# Mutating a minibinder against a molybdopterin synthase subunit

The target is the sulfur carrier subunit of molybdopterin synthase from Corynebacterium, a small protein that supplies sulfur for making the molybdenum cofactor.

Target sequence: MCLVNLFNFNGTFNAKTGIVADMVEIHYFAAARAAAGLSHEQIAAPATLGELLDTVAAEHSGTTEAGMSLGEVLDRCTFLVDGKNAERAASLAGATRVDVLPPFAGG

Starting binder, 68 residues: DSEEKIIKFILKFFLKYKNNVGSPSRKEEKKIMDFFRKNEKALEKFLKKLDDDDAEYILRHYRAHLQQ

Modelled complex:
């Protein structure tokens, strides 16, 4: 049985474990998309935004055109959790979406 | 429509360099976002001409600034 069949795409009940898998969709924009190598992904939600960011920084080895790692890009970003400004300490309890917004480049 | 031309210039410049990480001063960023706020109809009109990903990036950044 494929793991995809055990986890509903929207993070509903998993019969194998008997718990609801808390998934969050992280969306990368601009330089963060370049460094991550994809536009978005589903990932198991840790307790805080900072833990999520550390996890994805470790999981992606791509770089921007200028050679910045995802972790380096993330250090300069604004973040939204379900559309609200959030800092690394923010709880992801009940969160469904995180947006990663690098600052506008000034040339 | 001079406001539309200004918005177009600003956003085309940012989108040209979107894969780079900039360090704009908070004063410059606030001034640009205040201009967008005063000219929301022109901003919306330009965003409709962009592909969905670029429009979403700009719009979410703008909305984040409105929360400050």
């Amino acid at each position: 049985m494929c793991l995809v069949n055990l986890f509903n795409f929207n993070g509903t009940f998993n019969a194998k474990t008997g718990i609801v898998a808390d998934m969050v969709e992280i969306h990368y924009f601009a330089a963060a998309r370049a460094a991550a190598g994809l536009s978005h992904e589903q990932i198991a939600a840790p307790a805080t935004l900072g833990e999520l960011l550390d996890t994805v920084a470790a999981e992606h080895s791509g770089t921007t055109e200028a050679g910045m790692s995802l972790g380096e890009v993330l250090d300069r970003c604004t973040f939204l959790v379900d559309g609200k400004n959030a800092e690394r300490a923010a709880s992801l309890a009940g969160a469904t979406r995180v947006d990663v917004l690098p600052p506008f480049a000034g040339g | 429509d001079s406001e539309e031309k200004i918005i177009k210039f600003i956003l085309k410049f940012f989108l040209k360099y979107k894969n780079n990480v900039g360090s704009p001063s908070r004063k410059e960023e606030k001034k640009i976002m205040d201009f967008f706020r005063k000219n929301e109809k022109a901003l919306e009109k330009f965003l409709k001409k962009l592909d969905d990903d670029d429009a979403e990036y700009i719009l979410r950044h703008y909305r984040a600034h409105l929360q400050q």

The site includes the target's C-terminal tail, from Pro102 onward, and a strand surface bearing Phe29, Leu80, Asp99 and Leu101. Helical residues such as Arg76 and loops around Glu65 and Asn85 complete it.

All structures and binding effects here are computed predictions, not laboratory measurements. Each step makes one mutation in the incumbent, the best design so far, and is judged against it.

## Step 1: Alanine in place of Ser25

The binder's Ser25 lies in the loop after helix 1 and has no steady contact with the target. In this binder, alanine is predicted to boost binding, and the mutant becomes the incumbent. Ala25 has no steady contact either, so the benefit may be indirect, perhaps through the loop's preferred shape.

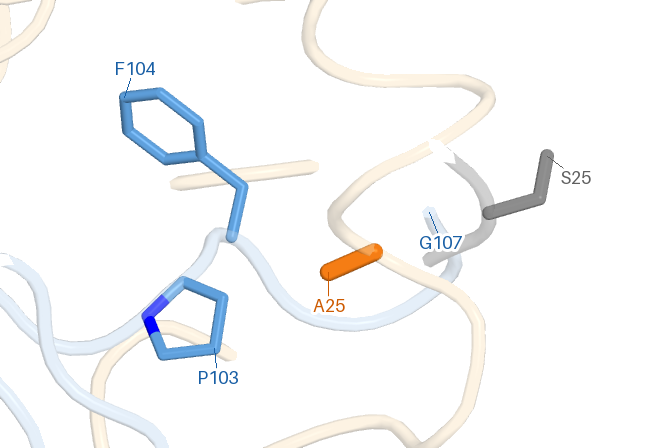
Alanine in place of Ser25 near target Pro103, Phe104 and Gly107, with the old binder laid onto the new pose, the old side chain gray, the new one orange and target residues blue. The close-ups each come from a single predicted structure, whose polar contacts are dashed; the text goes by what most predictions agree on, which may be fewer bonds.

## Step 2: Threonine in place of Ala64

Ala64, in binder helix 4, hydrogen-bonds through its backbone to target Asn85. Bearing threonine, the binder is expected to bind less strongly. Thr64 packs against target Leu80 and Asn85, but the hydrogen bond disappears, as does binder Gln67's packing on Asn85. A branched side chain probably hinders the helix's close approach.

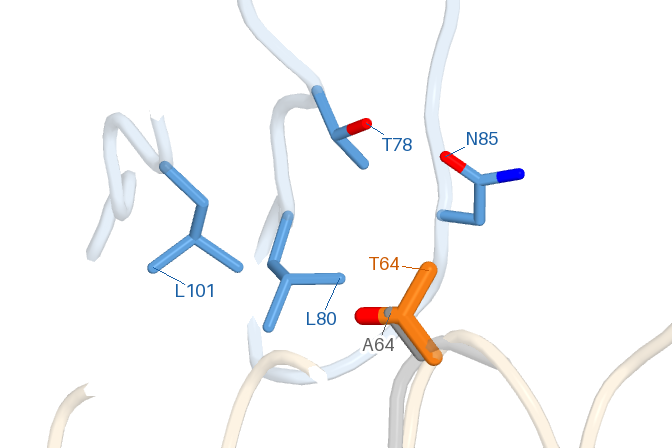
Threonine in place of Ala64, with target Thr78, Leu80, Asn85 and Leu101.

## Step 3: Threonine in place of Gln67

Near the binder's C-terminus, Gln67 hydrogen-bonds to the backbone of target Gly83 and Asn85, and also bonds to and rests against the Asn85 side chain. Taken on its own, threonine appears to disfavor binding in the model. Thr67 only grazes Asn85 and is probably too short to replace glutamine's bonds.

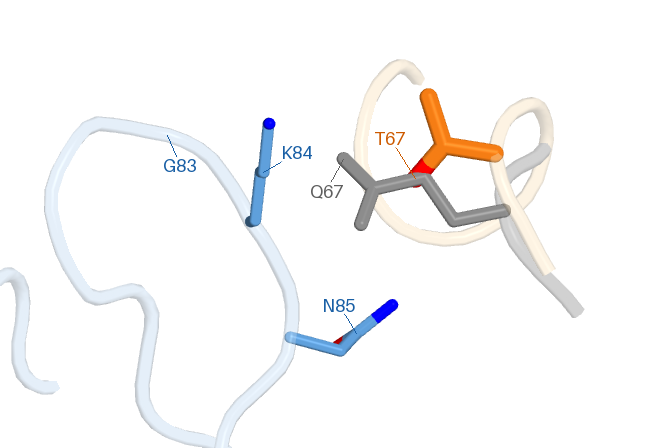
Threonine in place of Gln67, with target Gly83, Lys84 and Asn85.

## Step 4: Tyrosine in place of Glu29

Glu29, in binder helix 2, lies against target Phe104. In this binder, tyrosine leaves predicted binding about the same and is not kept. Tyr29 also lies against Phe104, so an aromatic ring seems to add little to what glutamate already offers.

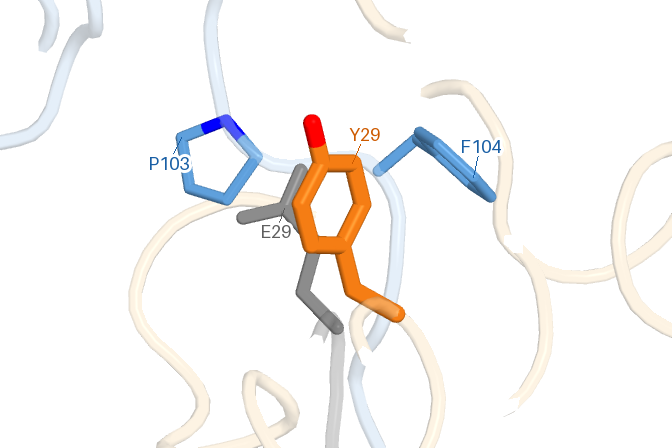
Tyrosine in place of Glu29, with target Pro103 and Phe104.

## Step 5: Histidine in place of Pro24

Pro24, in the binder's loop, has no lasting target contact at this stage. Bearing histidine, the binder is predicted to bind with roughly unchanged strength, and the incumbent stays. His24 finds no partner either, and contacts elsewhere are both gained and lost. The loop apparently does not depend on proline's rigidity here.

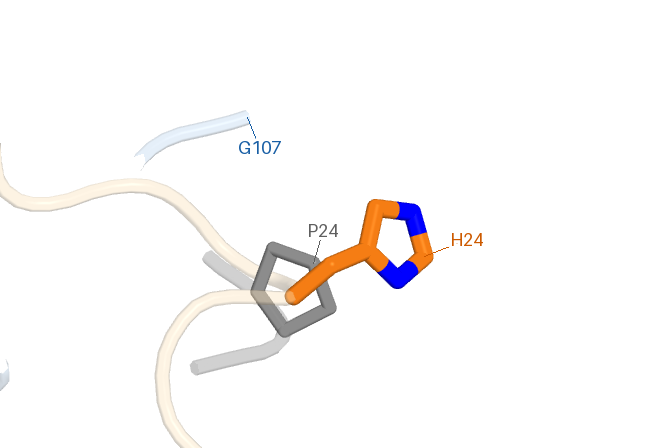
Histidine in place of Pro24, with target Gly107.

## Step 6: Glutamate in place of Gln67

The binder's Gln67 again starts out hydrogen-bonded to target Gly83 and Asn85. Taken on its own, glutamate is computed to disfavor binding. Glu67 merely brushes the target loop. It has glutamine's length, but its carboxylate cannot donate a hydrogen bond to a backbone carbonyl. Together with threonine, this suggests that the position needs both reach and a donor.

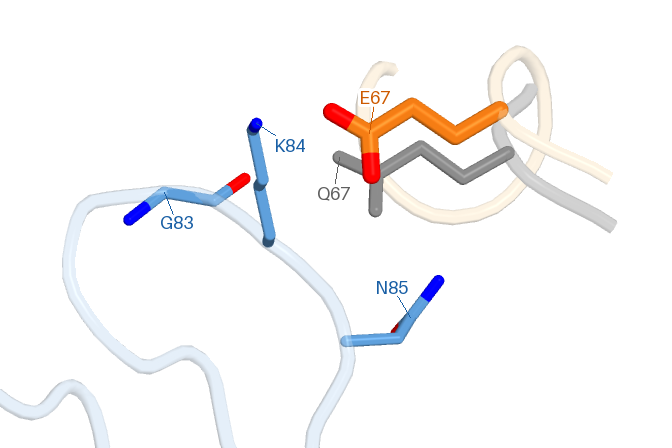
Glutamate in place of Gln67, with target Gly83, Lys84 and Asn85.

## Step 7: Valine in place of Ala64

The incumbent retains Ala64 and its backbone bond to target Asn85. In this binder, valine sharply reduces predicted binding. Val64 meets target Thr78 and Leu80, but the bond and binder Gln67's packing on Asn85 are lost, just as with threonine. Both replacements branch at the beta carbon, which suits helices poorly and probably crowds this spot.

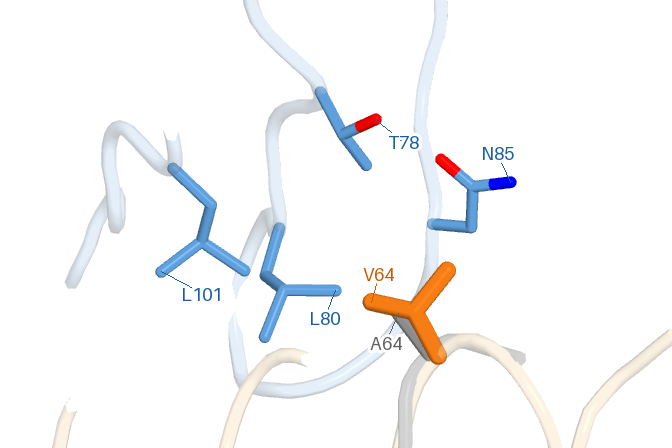
Valine in place of Ala64, with target Thr78, Leu80, Asn85 and Leu101.

## Step 8: Leucine in place of Arg60

Arg60, in binder helix 4, packs against target Phe29, Asp99 and Leu101. It forms a salt bridge with Asp99 but also sits near the positive Arg97. Bearing leucine, the binder is predicted to bind more strongly, and this becomes the incumbent. Leu60 keeps the packing and extends it to target Leu80. A better hydrophobic fit and relief from repulsion plausibly outweigh the lost salt bridge.

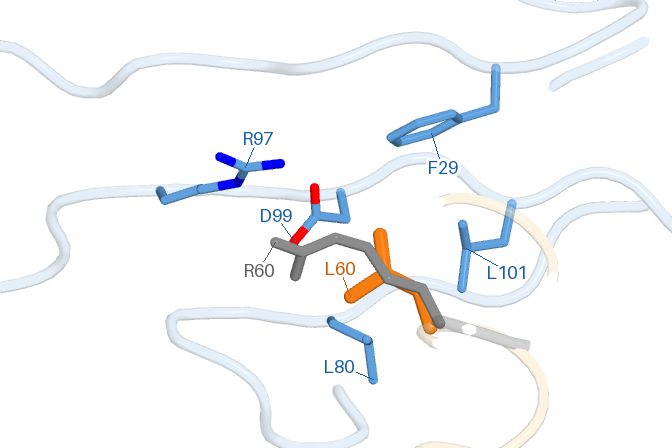
Leucine in place of Arg60, with target Phe29, Leu80, Arg97, Asp99 and Leu101.

## Step 9: Glutamate in place of Asn20

Asn20, in the binder's loop, only skims target Pro103. Taken on its own, glutamate appears to favor binding in the model, and it is carried forward. Glu20 hydrogen-bonds to target Thr64 and the backbone of Glu65 and Ala66, and packs against Ala66. A carboxylate is a good acceptor for hydroxyl and backbone NH groups, which probably compensates for the like charge of Glu65.

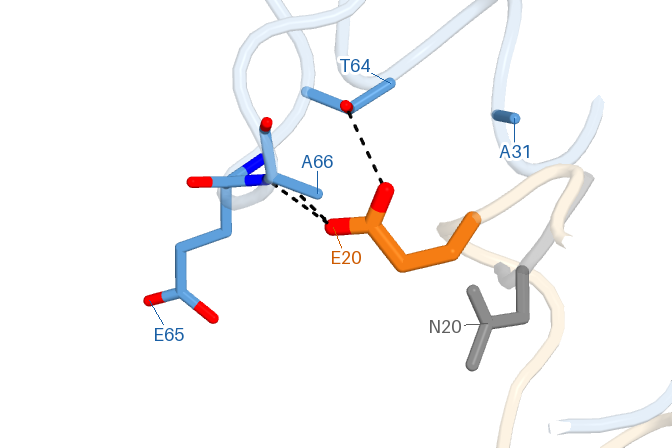
Glutamate in place of Asn20, with target Ala31, Thr64, Glu65 and Ala66.

## Step 10: Leucine in place of Gly22

The binder's Gly22, in the same loop, makes a backbone hydrogen bond to target Arg76. In this binder, leucine is predicted to reduce binding and is discarded. Leu22 loses the bond and gains no steady contact. Glycine may allow a backbone conformation that leucine cannot easily adopt.

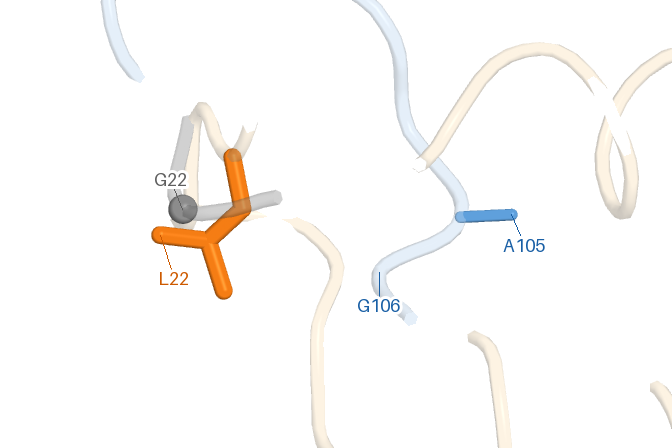
Leucine in place of Gly22, with target Ala105 and Gly106.

## Step 11: Isoleucine in place of Val21

From the binder's loop, Val21 nestles among target Met68, Val73, Arg76 and Pro103. Bearing isoleucine, the binder is expected to bind less strongly, so valine stays. Ile21 trades the Pro103 contact for one with target Ala31 and keeps the rest. The pocket seems sized for valine, with even an extra carbon altering the fit.

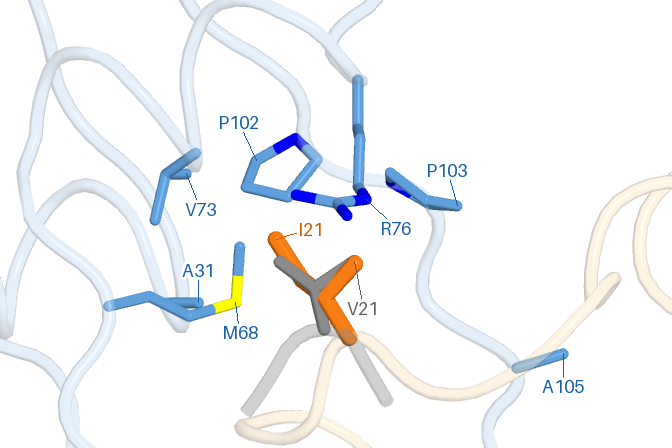
Isoleucine in place of Val21, with target residues including Ala31, Met68, Val73, Arg76 and Pro103.

## Step 12: Glutamate in place of Lys5

Lys5, early in binder helix 1, lies away from the target. Taken on its own, glutamate is computed to disfavor binding and is not kept. Glu5 is also out of contact. Elsewhere, binder Leu11, Phe14 and Lys18 lose packing on target Phe104, Ala105 and Ala30, respectively. The same losses accompany leucine at position 22, so they offer no specific explanation.

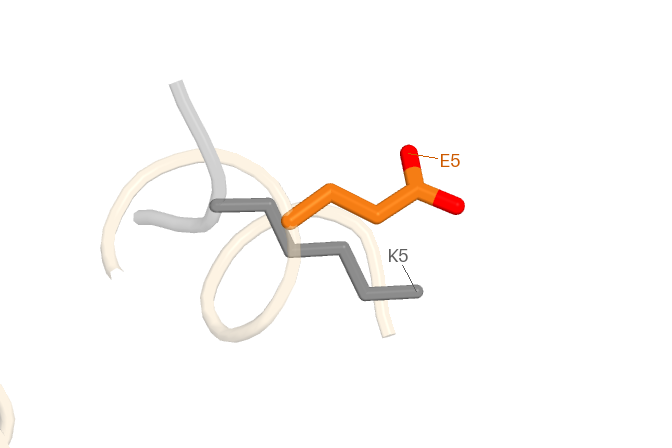
Glutamate in place of Lys5, with no target residue close enough to draw.

## Step 13: Alanine in place of Arg26

Arg26, in binder helix 2, hydrogen-bonds to the backbone of target Arg76 and packs against Pro103. In this binder, alanine greatly reduces predicted binding, and the incumbent stands. Ala26 reaches neither partner. Arginine probably serves twice here, with its long stem against the proline and its tip donating to a carbonyl.

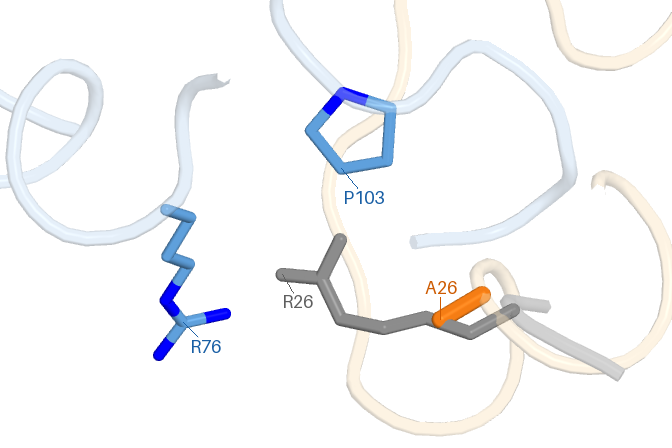
Alanine in place of Arg26, with target Arg76 and Pro103.

## Step 14: Glutamate in place of Leu15

Leu15, in binder helix 1, makes no steady target contact. Bearing glutamate, the binder is predicted to bind less strongly, so leucine remains. Glu15 does not engage the target either. A charge here might disturb the binder's own packing, though the interface gives no clear reason.

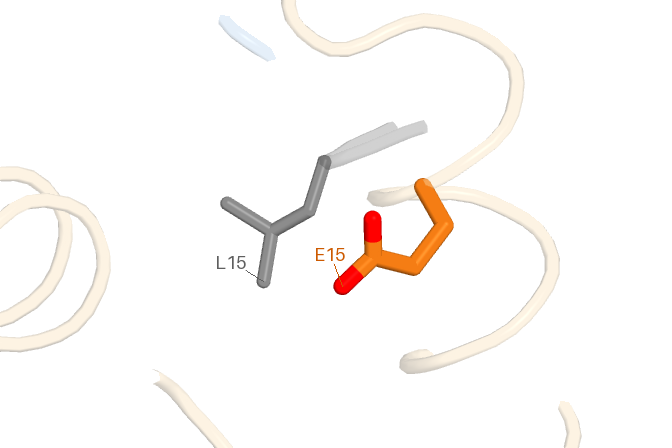
Glutamate in place of Leu15, with no target residue close enough to draw.

## Step 15: Serine in place of Lys48

Lys48 sits in binder helix 3, clear of the target. Taken on its own, serine appears to disfavor binding strongly in the model and is dropped. Ser48 is likewise clear of the target, so contacts do not explain so large an effect. Serine's low helix propensity is one possible cause.

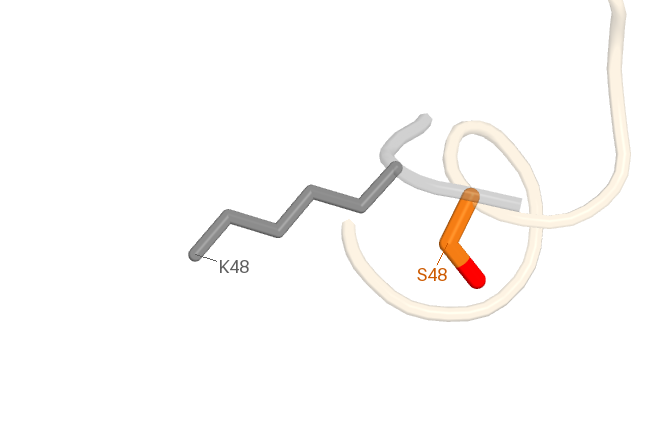
Serine in place of Lys48, with no target residue close enough to draw.

## Step 16: Proline in place of Ser23

Ser23, in the binder's loop, shares a backbone-to-backbone hydrogen bond with target Gly106. In this binder, proline is expected to reduce binding, and serine is retained. Pro23 loses the bond and only grazes target Arg76. Proline lacks a backbone NH and restricts the chain, and either feature could spoil pairing with the tail.

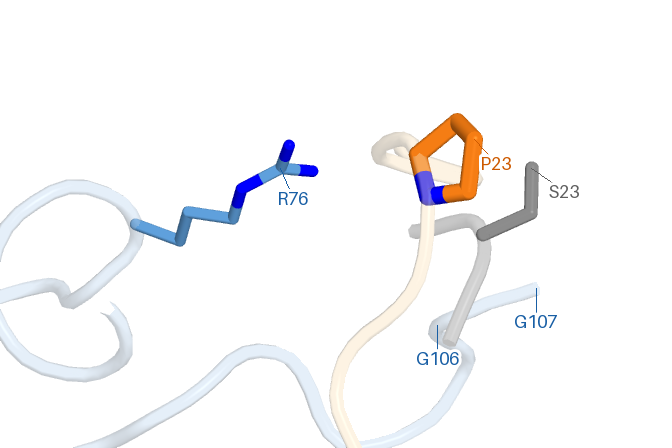
Proline in place of Ser23, with target Arg76, Gly106 and Gly107.

## Step 17: Leucine in place of Arg63

Arg63 belongs to binder helix 4 but has no stable target partner. Bearing leucine, the binder is computed to bind less strongly, leaving the incumbent in place. Leu63 finds no partner either, and the cause is unclear. The exchange that helps at position 60 has no comparable hydrophobic contact to offer here.

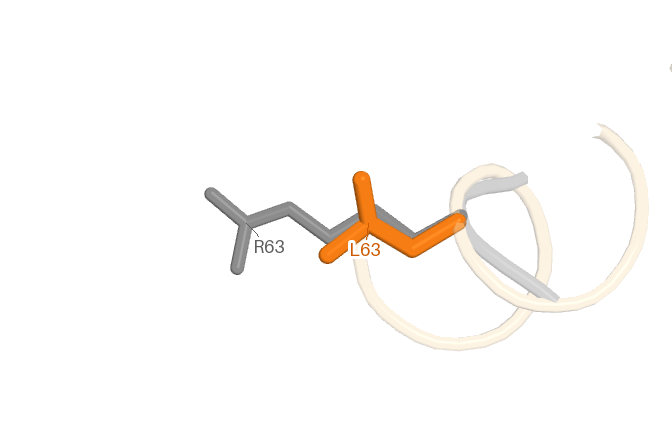
Leucine in place of Arg63, with no target residue close enough to draw.

## Step 18: Glutamine in place of Tyr57

Tyr57, in binder helix 4, packs against target Phe29, Ala30 and Phe104 and hydrogen-bonds to the backbone of Pro102. Taken on its own, glutamine is predicted to disfavor binding heavily and is rejected. Gln57 keeps only the Phe29 contact, and the binder shifts on the target. Tyrosine's ring and hydroxyl probably anchor the pose by linking the strand surface to the tail.

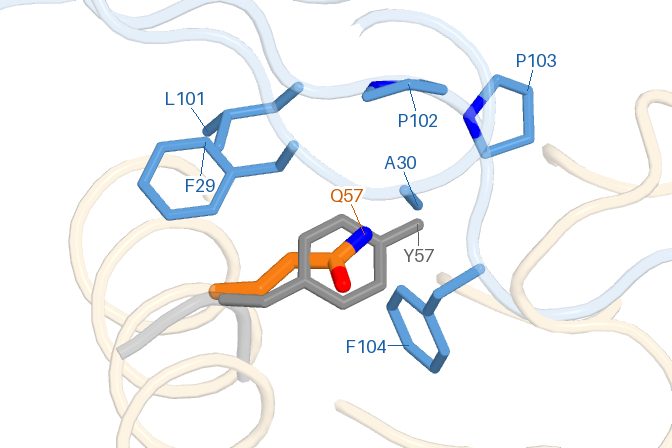
Glutamine in place of Tyr57, with target Phe29, Ala30 and Leu101 through Phe104.

## The resulting design

The best design is the incumbent from step 9, with alanine in place of Ser25, leucine in place of Arg60 and glutamate in place of Asn20. Its predicted binding is far better than the starting binder's, and its interface is modelled with confidence. In this complex, Ala25 does touch the target, pairing backbones with Phe104 and packing against Ala105.

Final sequence: DSEEKIIKFILKFFLKYKNEVGSPARKEEKKIMDFFRKNEKALEKFLKKLDDDDAEYILLHYRAHLQQ

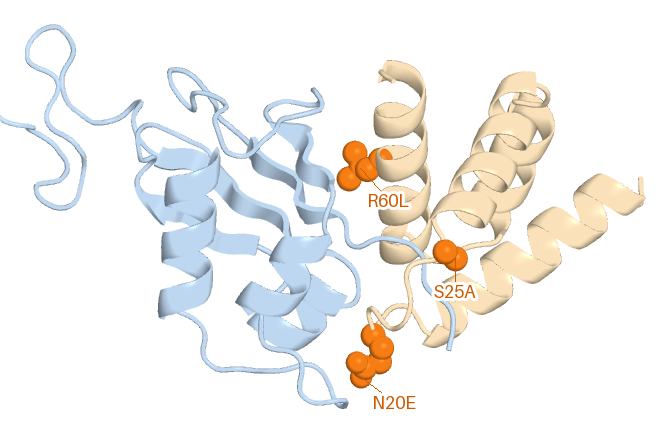
The whole final complex, with the target pale blue, the binder pale orange and side chains that differ from the start as orange spheres.

## What this target wants from a binder

Along binder helix 4, the predictions favor tyrosine at 57 for both packing and hydrogen bonding, and leucine at 60 on the hydrophobic patch around target Leu80 and Leu101. They favor a small alanine at 64 and a long hydrogen-bond donor, glutamine, at 67, both facing target Asn85.

In and just after the binder's loop, they favor glutamate at 20 to accept hydrogen bonds, a snug valine at 21, alanine at 25, and arginine at 26 to span target Arg76 and Pro103. Gly22 and Ser23 supply backbone bonds. Binder Leu11, Phe14, Met33, Ile58 and His61 surround target Phe104, while binder Asp53 and Glu56 pair with target Arg33 and Arg97, though none of these is tested by mutation.

The predictions argue against beta-branching at binder position 64, extra bulk at 21 or 22, proline at 23, and shorter side chains at 26, 57 or 67. They also advise care away from the interface, where the mutations tried at 5, 15, 48 and 63 all weaken computed binding.